Side-chain replacements in a minibinder against cyanobacterial IF-2

The target is a sequence from translation initiation factor IF-2 of Cyanobacteriota: MGFANLSIAEVAADYDTSVTEVFQICDRLGIPYKNPQTRLALEDAKAIISEIMAHRPDSGTNHQEDLFSENQNSAS

The starting design is a helical minibinder of 89 residues: PSEEERRRDAFIMIGIVYNEARRELRKRGINPDLSYDALIKMMKRILKEYGEDSPSYPEALKMLAKLEKKFKKKRRKLAKKLEKERKAQ

Modelled complex:
Amino acid sequence: MGFANLSIAEVAADYDTSVTEVFQICDRLGIPYKNPQTRLALEDAKAIISEIMAHRPDSGTNHQEDLFSENQNSAS
Amino acid sequence: PSEEERRRDAFIMIGIVYNEARRELRKRGINPDLSYDALIKMMKRILKEYGEDSPSYPEALKMLAKLEKKFKKKRRKLAKKLEKERKAQ
Repeated sequence: MGFANLSIAEVAADYDTSVTEVFQICDRLGIPYKNPQTRLALEDAKAIISEIMAHRPDSGTNHQEDLFSENQNSAS
Repeated sequence: PSEEERRRDAFIMIGIVYNEARRELRKRGINPDLSYDALIKMMKRILKEYGEDSPSYPEALKMLAKLEKKFKKKRRKLAKKLEKERKAQ
């Protein structure tokens, strides 16, 4: 099994969301956590990220959008 | 699971792998914004280790291949832009 895990804090940072908001999503989805360092199974991380993107697809981190866009360098 | 669901899952998976690859390269002292080849190699490694058991793994591999082509194109555009700026100086 591959085991590179994303923590709640990493999800929040990567998707420009607060740790508190991610905790609330975990509560809604029934995903257990203890603290921001709690590591997420792949399926849990995907579910959390899907919820973030569905709620505000333009305000989620543009890292994924930038991967498939030519506008990565607009700020620099 | 539908084809659309697998593509959505693969898209999200690639985002996760991308962010993890960038963090790992930075730990190794490699700037992921300057070495797209290192980034793609790291993403392939993490995707295999992290997502190999996922039903979305084949779709994620396809997306990674598309991303690799995009990075090569972006690198070429940047190189041409810097060359123009050098000649203009």

The binder initially meets the target mainly through its first helix. Binder I12, M13 and I16 lie against a largely nonpolar surface that includes target L6, L42, A45 and I49, and binder F11 rests on target M53, Q64 and F68. Charged residues flank this surface: binder D9 pairs with target K46, and binder E20 and R23 face target E10, with R23 also reaching D14. The binder's second helix lies near the target's N-terminus, and its third near target L67 and F68.

All structures and outcomes described here are predictions from a model, and none has been checked by experiment. Each variant is compared with the template, the best design up to that point. Replacements always refer to the binder.

(1) R8Y+D9R+I14L+L67R ranks much lower than the starting design, which remains the template. The model cannot place this variant reliably. D9R exchanges the salt-bridge partner of target K46 for a like charge, and L67R puts a charge where the binder's third helix rests on target L67. Either could be damaging, and both seem likelier causes than the changes to R8 and I14, which only graze the target.

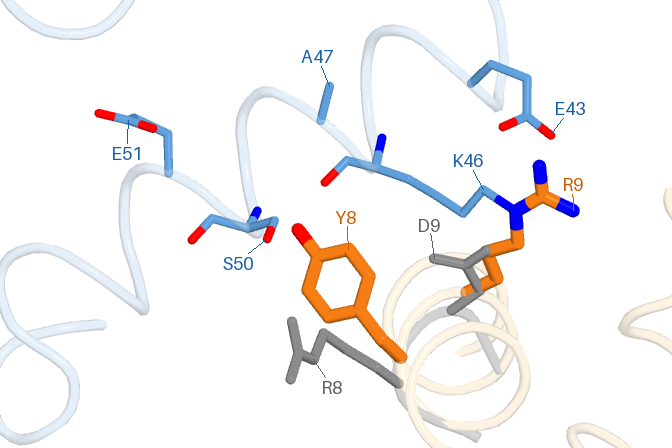
R8Y and D9R overlaid on the template's pose near target K46 and S50, with old side chains in gray, new ones in orange and target residues in blue. The close-ups each come from a single predicted structure, whose polar contacts are dashed; a bond that most other predictions lack is treated as absent in the text.

(2) R23Y+D53E+K70F+K73Y also ranks much lower and has no dependable pose. Tyrosine cannot reproduce the salt bridges from binder R23 to target E10 and D14, and phenylalanine lacks the group with which binder K70 hydrogen-bonds to the backbone of target S69. Binder D53 and K73 have no consistent contacts to lose, so the lost polar interactions are the more plausible explanation.

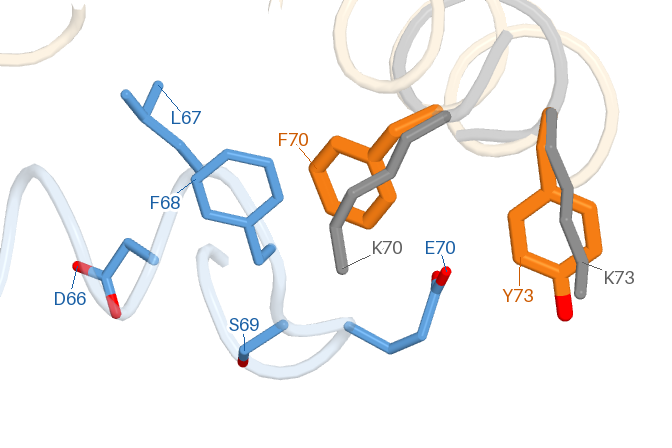
K70F and K73Y overlaid on the template's pose, beside target D66 to E70.

(3) E20L ranks higher and becomes the template. In the first helix, glutamate lies against nonpolar target L6 while holding its negative charge close to target E10. Leucine keeps the L6 contact and adds one with target N5. The gain probably comes from removing the repulsion and giving L6 a hydrophobic neighbour. Nearby, target L42 gains contact with binder I16 and loses it with binder Y50.

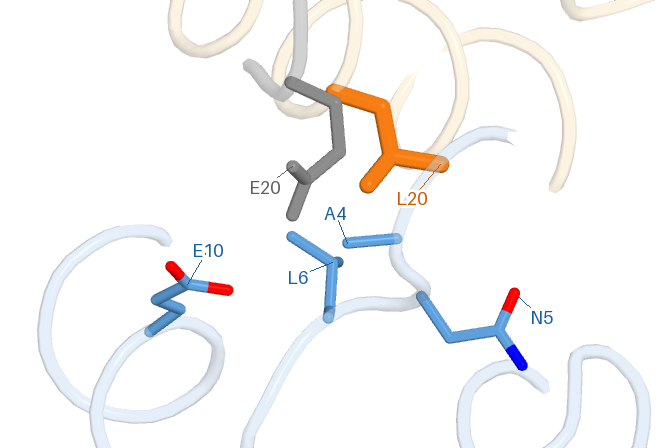
E20L among target A4, N5, L6 and E10.

(4) I14E+R45L+L67Y+K70Y leaves the ranking about level, and the template is kept. Binder E14 trades packing on target F68 for hydrogen bonds to target H63 and Q64. The new tyrosines move from target L67 to H63 and D66, with binder Y70 hydrogen-bonding to D66 in place of the S69 backbone. Binder L45 touches target F3 as the arginine does. This edge of the site appears to accept alternative contacts with little net effect.

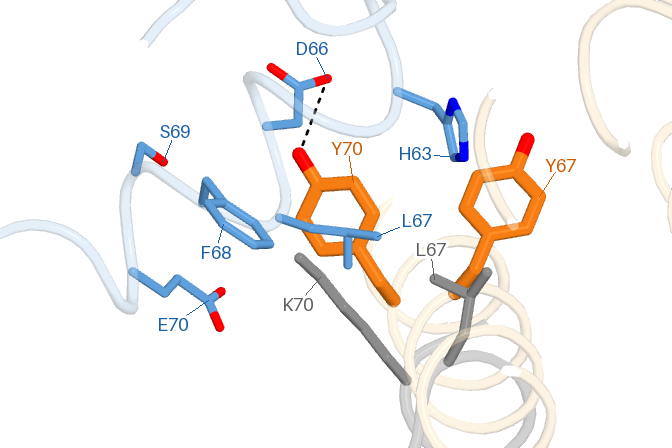
K70Y and L67Y beside target H63 and D66 to E70.

(5) With R8M+L20I+R23I+E24A, the design ranks far below the template, and its placement becomes uncertain. The replacements remove the hydrogen bond from binder R8 to target S50, shorten the side chain that touches target F3, and put a β-branched residue against target L6. R23I again removes the positive charge facing target E10 and D14, a likely contributor that cannot be separated from the others here.

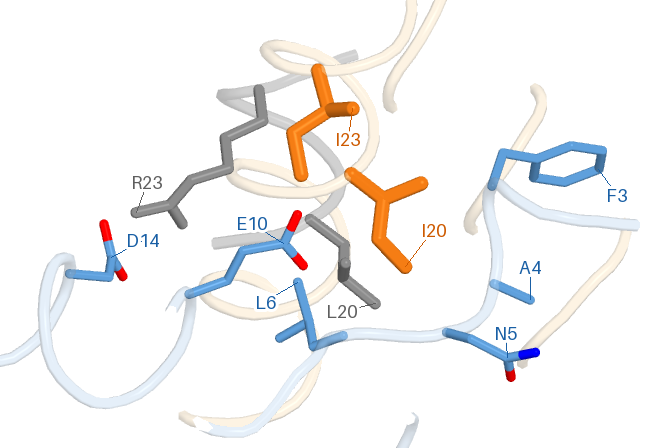
L20I and R23I near target L6, E10 and D14.

(6) D9A+I12M+I16Q+L67F ranks much lower, with no reliable model of the complex. Binder I12 and I16 sit at the centre of the interface, together covering target L6, L42, A45, I49, M53 and the stem of K46. Glutamine would bring a polar amide into this hydrophobic patch, methionine would change its fit, and D9A removes the adjoining salt bridge. Their combined cost probably outweighs any effect of the larger residue in the third helix.

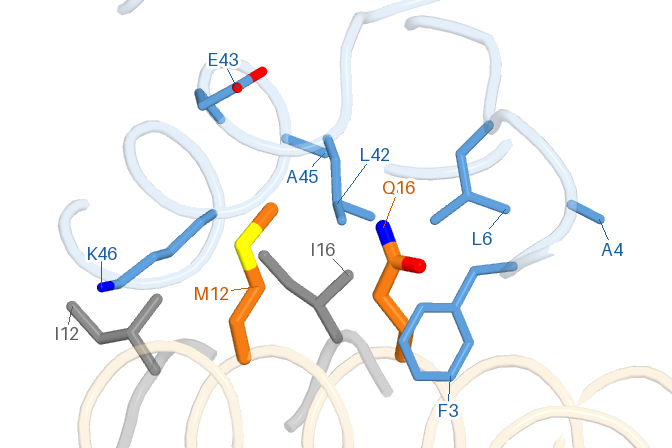
I16Q and I12M with target L6, L42, A45 and K46.

(7) E49K produces no appreciable change in rank and is not adopted. The glutamate, in the binder's second helix, lies against target F3, whereas the lysine only brushes target M1. Neither forms a salt bridge with the target, which may be why reversing the charge matters so little.

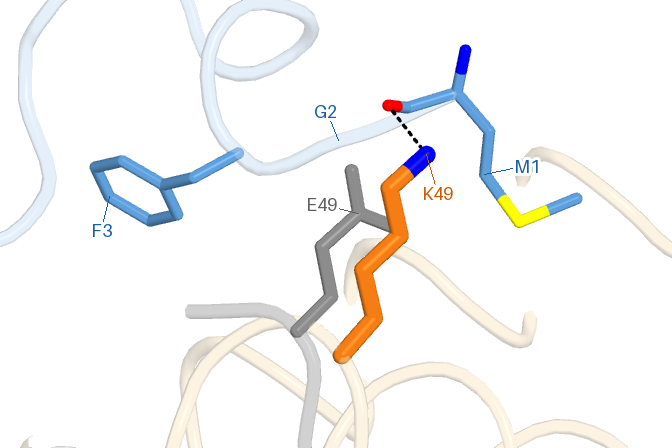
E49K beside target M1, G2 and F3.

(8) I14L+E24R+R45K+Y50E ranks lower than the template. Binder L14 preserves the contact with target F68, but the other replacements all affect target F3. Binder R24 and K45 no longer contact it consistently, and E50 still touches it but lacks the tyrosine's hydrogen bond to its backbone. A looser hold on the target's N-terminus, with no compensating contact, is a reasonable reading.

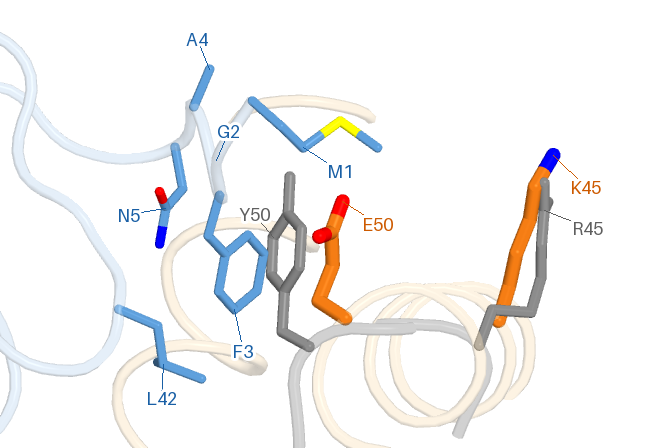
Y50E and R45K near target M1 to N5 and L42.

(9) For I12N+L20N+R23I+E24M, the rank is much lower and no convincing pose emerges. Small polar asparagines replace the binder's hydrophobic contacts with target I49 and M53 at one end of the first helix and target L6 at the other. Meanwhile a nonpolar isoleucine faces acidic target E10 and D14. The helix is thus poorly matched to the target at several points, any of which might suffice.

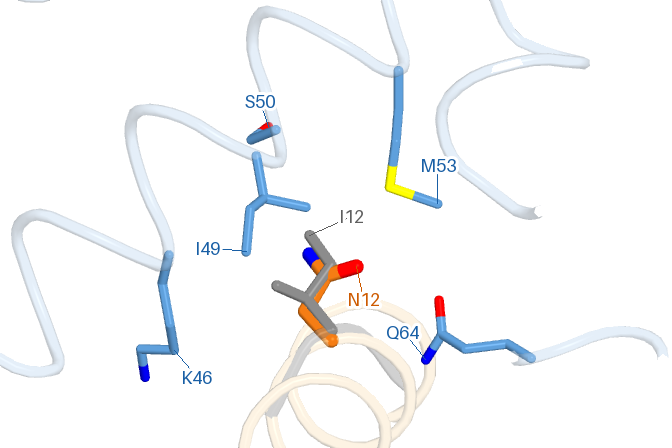
I12N overlaid on the template's pose, facing target K46, I49, S50 and M53.

(10) G15H+E49H+Y50I+K81F ranks about level with the template, which is retained. Binder G15 hardly reaches the target, whereas histidine lies against target M53 and L67 and hydrogen-bonds to Q64. Binder I50 gives up the tyrosine's contacts with target F3 and settles on target L42. Binder H49 stays on F3, and position 81 remains away from the interface. Gains and losses may cancel, or each may be small.

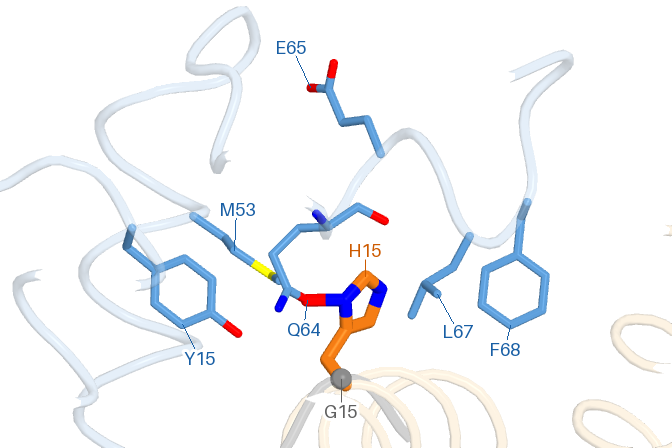
G15H among target Y15, M53, Q64 and L67.

(11) K27R leaves the rank essentially unchanged and is not taken up. The replacement conserves the positive charge, and neither side chain makes a lasting contact with the target from this part of the first helix.

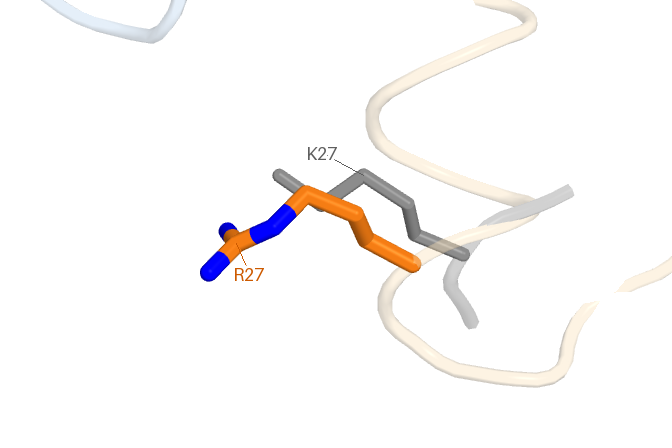
K27R, with no target residue close enough to be drawn.

(12) R23K ranks lower, so the template keeps its arginine. Arginine lies against target E10 and forms salt bridges with both E10 and D14, whereas lysine retains only the bridge to E10. Binder Y50 regains contact with target L42, but this does not make up the difference. Because the replacement is made alone, it suggests that positive charge is not enough here: the broad guanidinium group appears better able to span the two carboxylates.

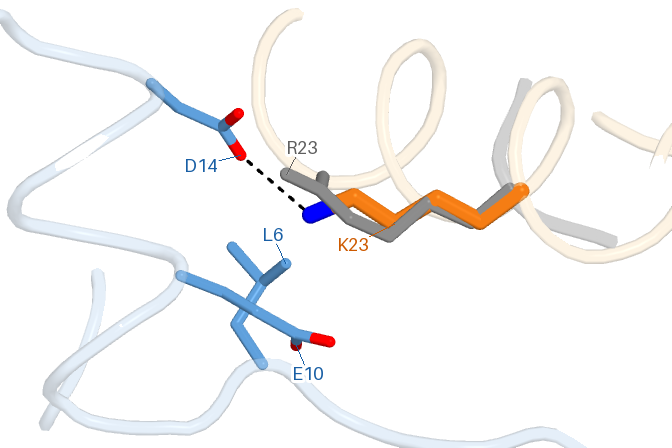
R23K with target L6, E10 and D14.

(13) D9S+F11Q+L20R+E49M ranks below the template. Binder R20 gains a salt bridge to target E10 and hydrogen bonds to the backbone of target A4 and N5, and binder M49 stays on target F3. However, binder S9 offers target K46 only a hydrogen bond, binder Q11 loses the phenylalanine's contacts with target M53 and Q64, and binder I16 slips off target A45. These losses may outweigh the new polar contacts, so the merit of arginine at position 20 remains open.

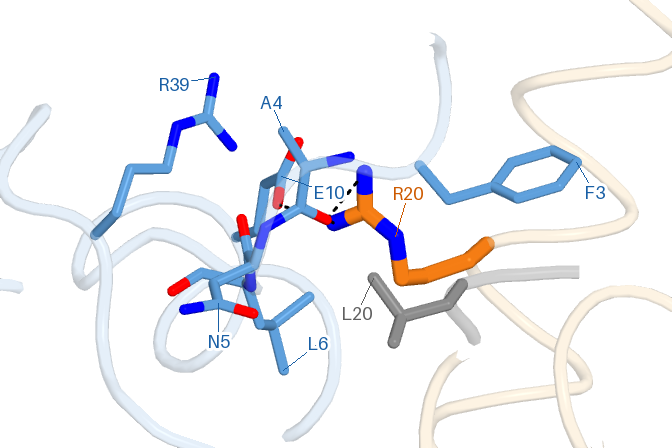
L20R near target A4, N5, L6 and E10.

(14) G15R+R23Y+R45L+Y50F ranks far lower, and the model finds no trustworthy arrangement of the chains. R23Y removes the salt bridges to target E10 and D14, the likeliest cause given variant 12. In addition, G15R introduces a long charged residue close to target Y15 and Q64, and Y50F deletes the hydroxyl that bonds to the backbone of target F3. R45L is less suspect, having been tolerated in variant 4.

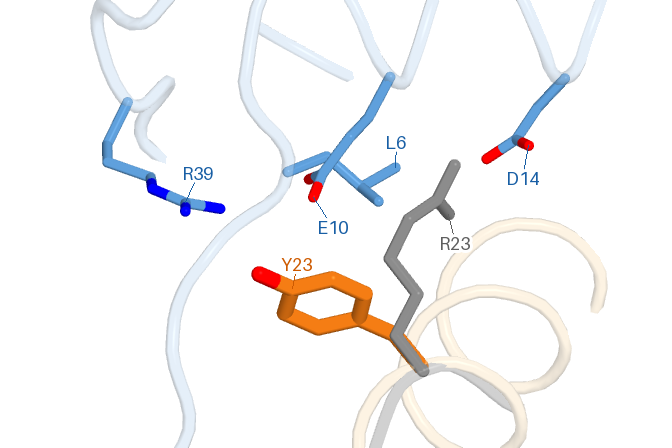
R23Y overlaid on the template's pose, near target E10 and D14.

(15) D9E+I12T+Y18L+K74Y ranks much lower, although a pose is still predicted. Binder E9 keeps the salt bridge to target K46, binder L18 keeps contact with target L67 and adds Q64, and position 74 has little to lose. The clearest loss is at binder T12, which touches target K46 and I49 but no longer S50 or M53. A smaller, more polar residue may underfill this site, though the contacts only partly explain so large a fall.

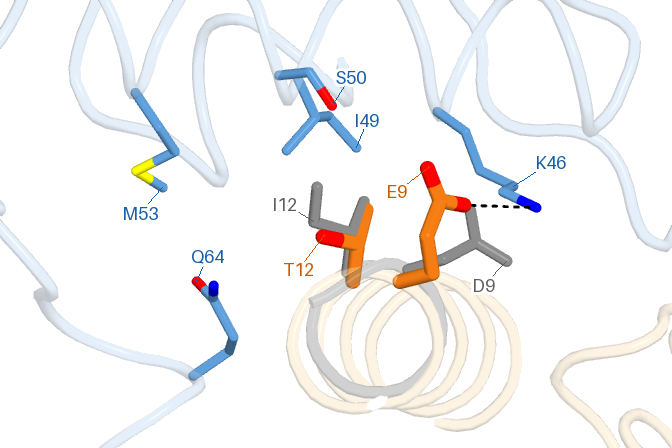
I12T and D9E facing target K46, I49, S50 and M53.

(16) R8Y+Y50L+S54Q+L67V ranks higher, and all four replacements pass into the template. In the loop after the binder's second helix, S54 scarcely reaches target K46, whereas the longer glutamine hydrogen-bonds to it and lies against target L42. Binder V67 adds target F68 to its contact with target L67, and binder Y8 preserves the hydrogen bond to target S50. Conversely, binder L50 loses the bond to the backbone of target F3, and binder I12 loses contact with S50. The new contacts of Q54 and V67 plausibly outweigh these losses, but neither is tested alone.

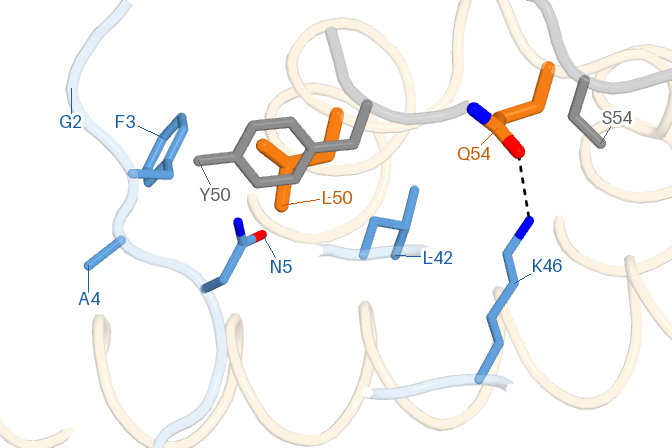
Y50L and S54Q near target F3, N5, L42 and K46.

(17) F11Y+Y18P+V67R+K74D ranks far below the new template and cannot be positioned with confidence. Proline is likely to distort the binder's first helix, and it removes the ring that rests on target H63 and L67. V67R places a charge against nonpolar target L67 and F68, recalling variant 1. F11Y adds a hydroxyl near target M53, while position 74 is peripheral. The proline and arginine are the most probable causes.

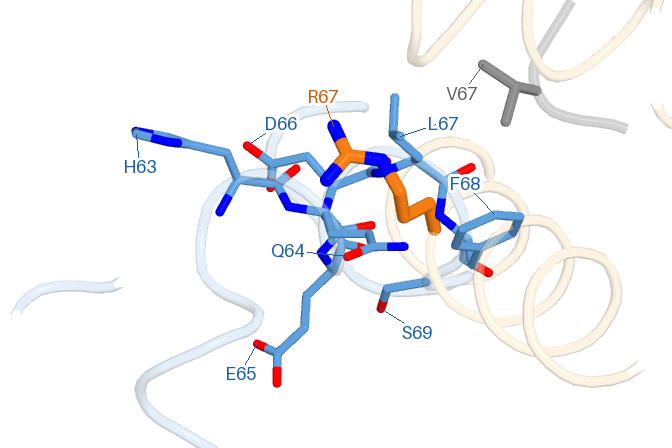
V67R overlaid on the template's pose, beside target L67 and F68.

(18) E3A+K27R+I46F+E49K ranks higher and is carried forward in full. The contacts with the target's N-terminus rearrange. Binder F46 lies against target M1 and A4, where isoleucine touched F3, and binder K49 and L20 also meet A4. Binder E24 now touches target M1 and hydrogen-bonds to the backbone of G2, while binder E24, M42 and R45 all release F3. Binder R27 only skims target G2, and A3 has no steady partner. Since K27R and E49K are each neutral alone on an earlier template, the larger ring at position 46 is the leading explanation, though a joint effect is possible.

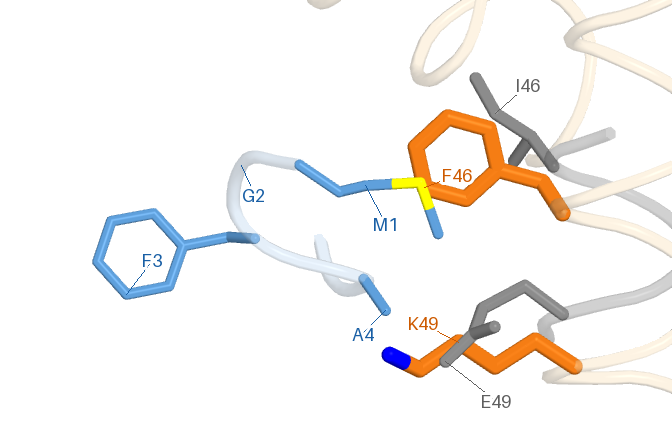
E49K and I46F beside target M1, G2, F3 and A4.

Variant 18 is the best design overall. It ranks far higher than the starting design and has a confidently predicted interface. It combines E20L, R8Y+Y50L+S54Q+L67V and E3A+K27R+I46F+E49K in the following sequence: PSAEERRYDAFIMIGIVYNLARRELRRRGINPDLSYDALIKMMKRFLKKLGEDQPSYPEALKMLAKVEKKFKKKRRKLAKKLEKERKAQ

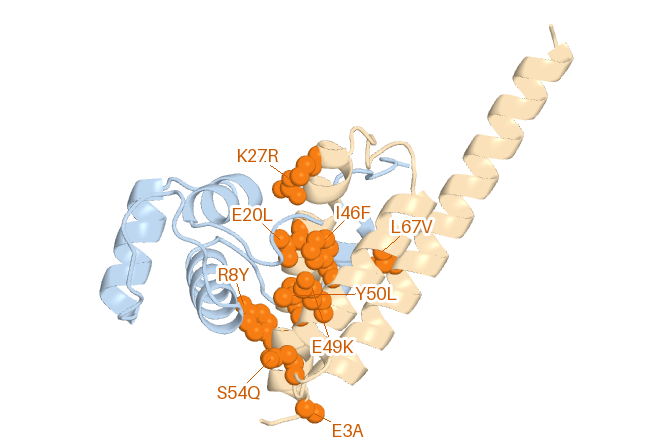
The final complex, with the target in pale blue, the binder in pale orange and side chains that differ from the start as orange spheres.

The predictions favor a binder whose first helix presents a hydrophobic stripe flanked by complementary charges. Binder F11, I12, I16 and L20 form the stripe, covering target M53, I49, A45 and L6. At one end, an acidic residue at position 9 pairs with target K46, and at the other, arginine at position 23 spans target E10 and D14. Single replacements give the firmest support for two choices: leucine over glutamate at position 20, and arginine over lysine at position 23.

Around this core, with less certainty, the predictions favor an aromatic residue at binder position 46 against target M1 and A4, glutamine at 54 reaching target L42 and K46, and valine at 67 against target F68. Binder positions 27 and 49 appear permissive. The changes to avoid are a negative charge beside target E10 and any replacement of binder R23 tried here. On the evidence of combined replacements only, the predictions also disfavor polar residues at binder positions 11, 12 and 16, loss of the acid at 9, arginine at 67 and proline within the first helix.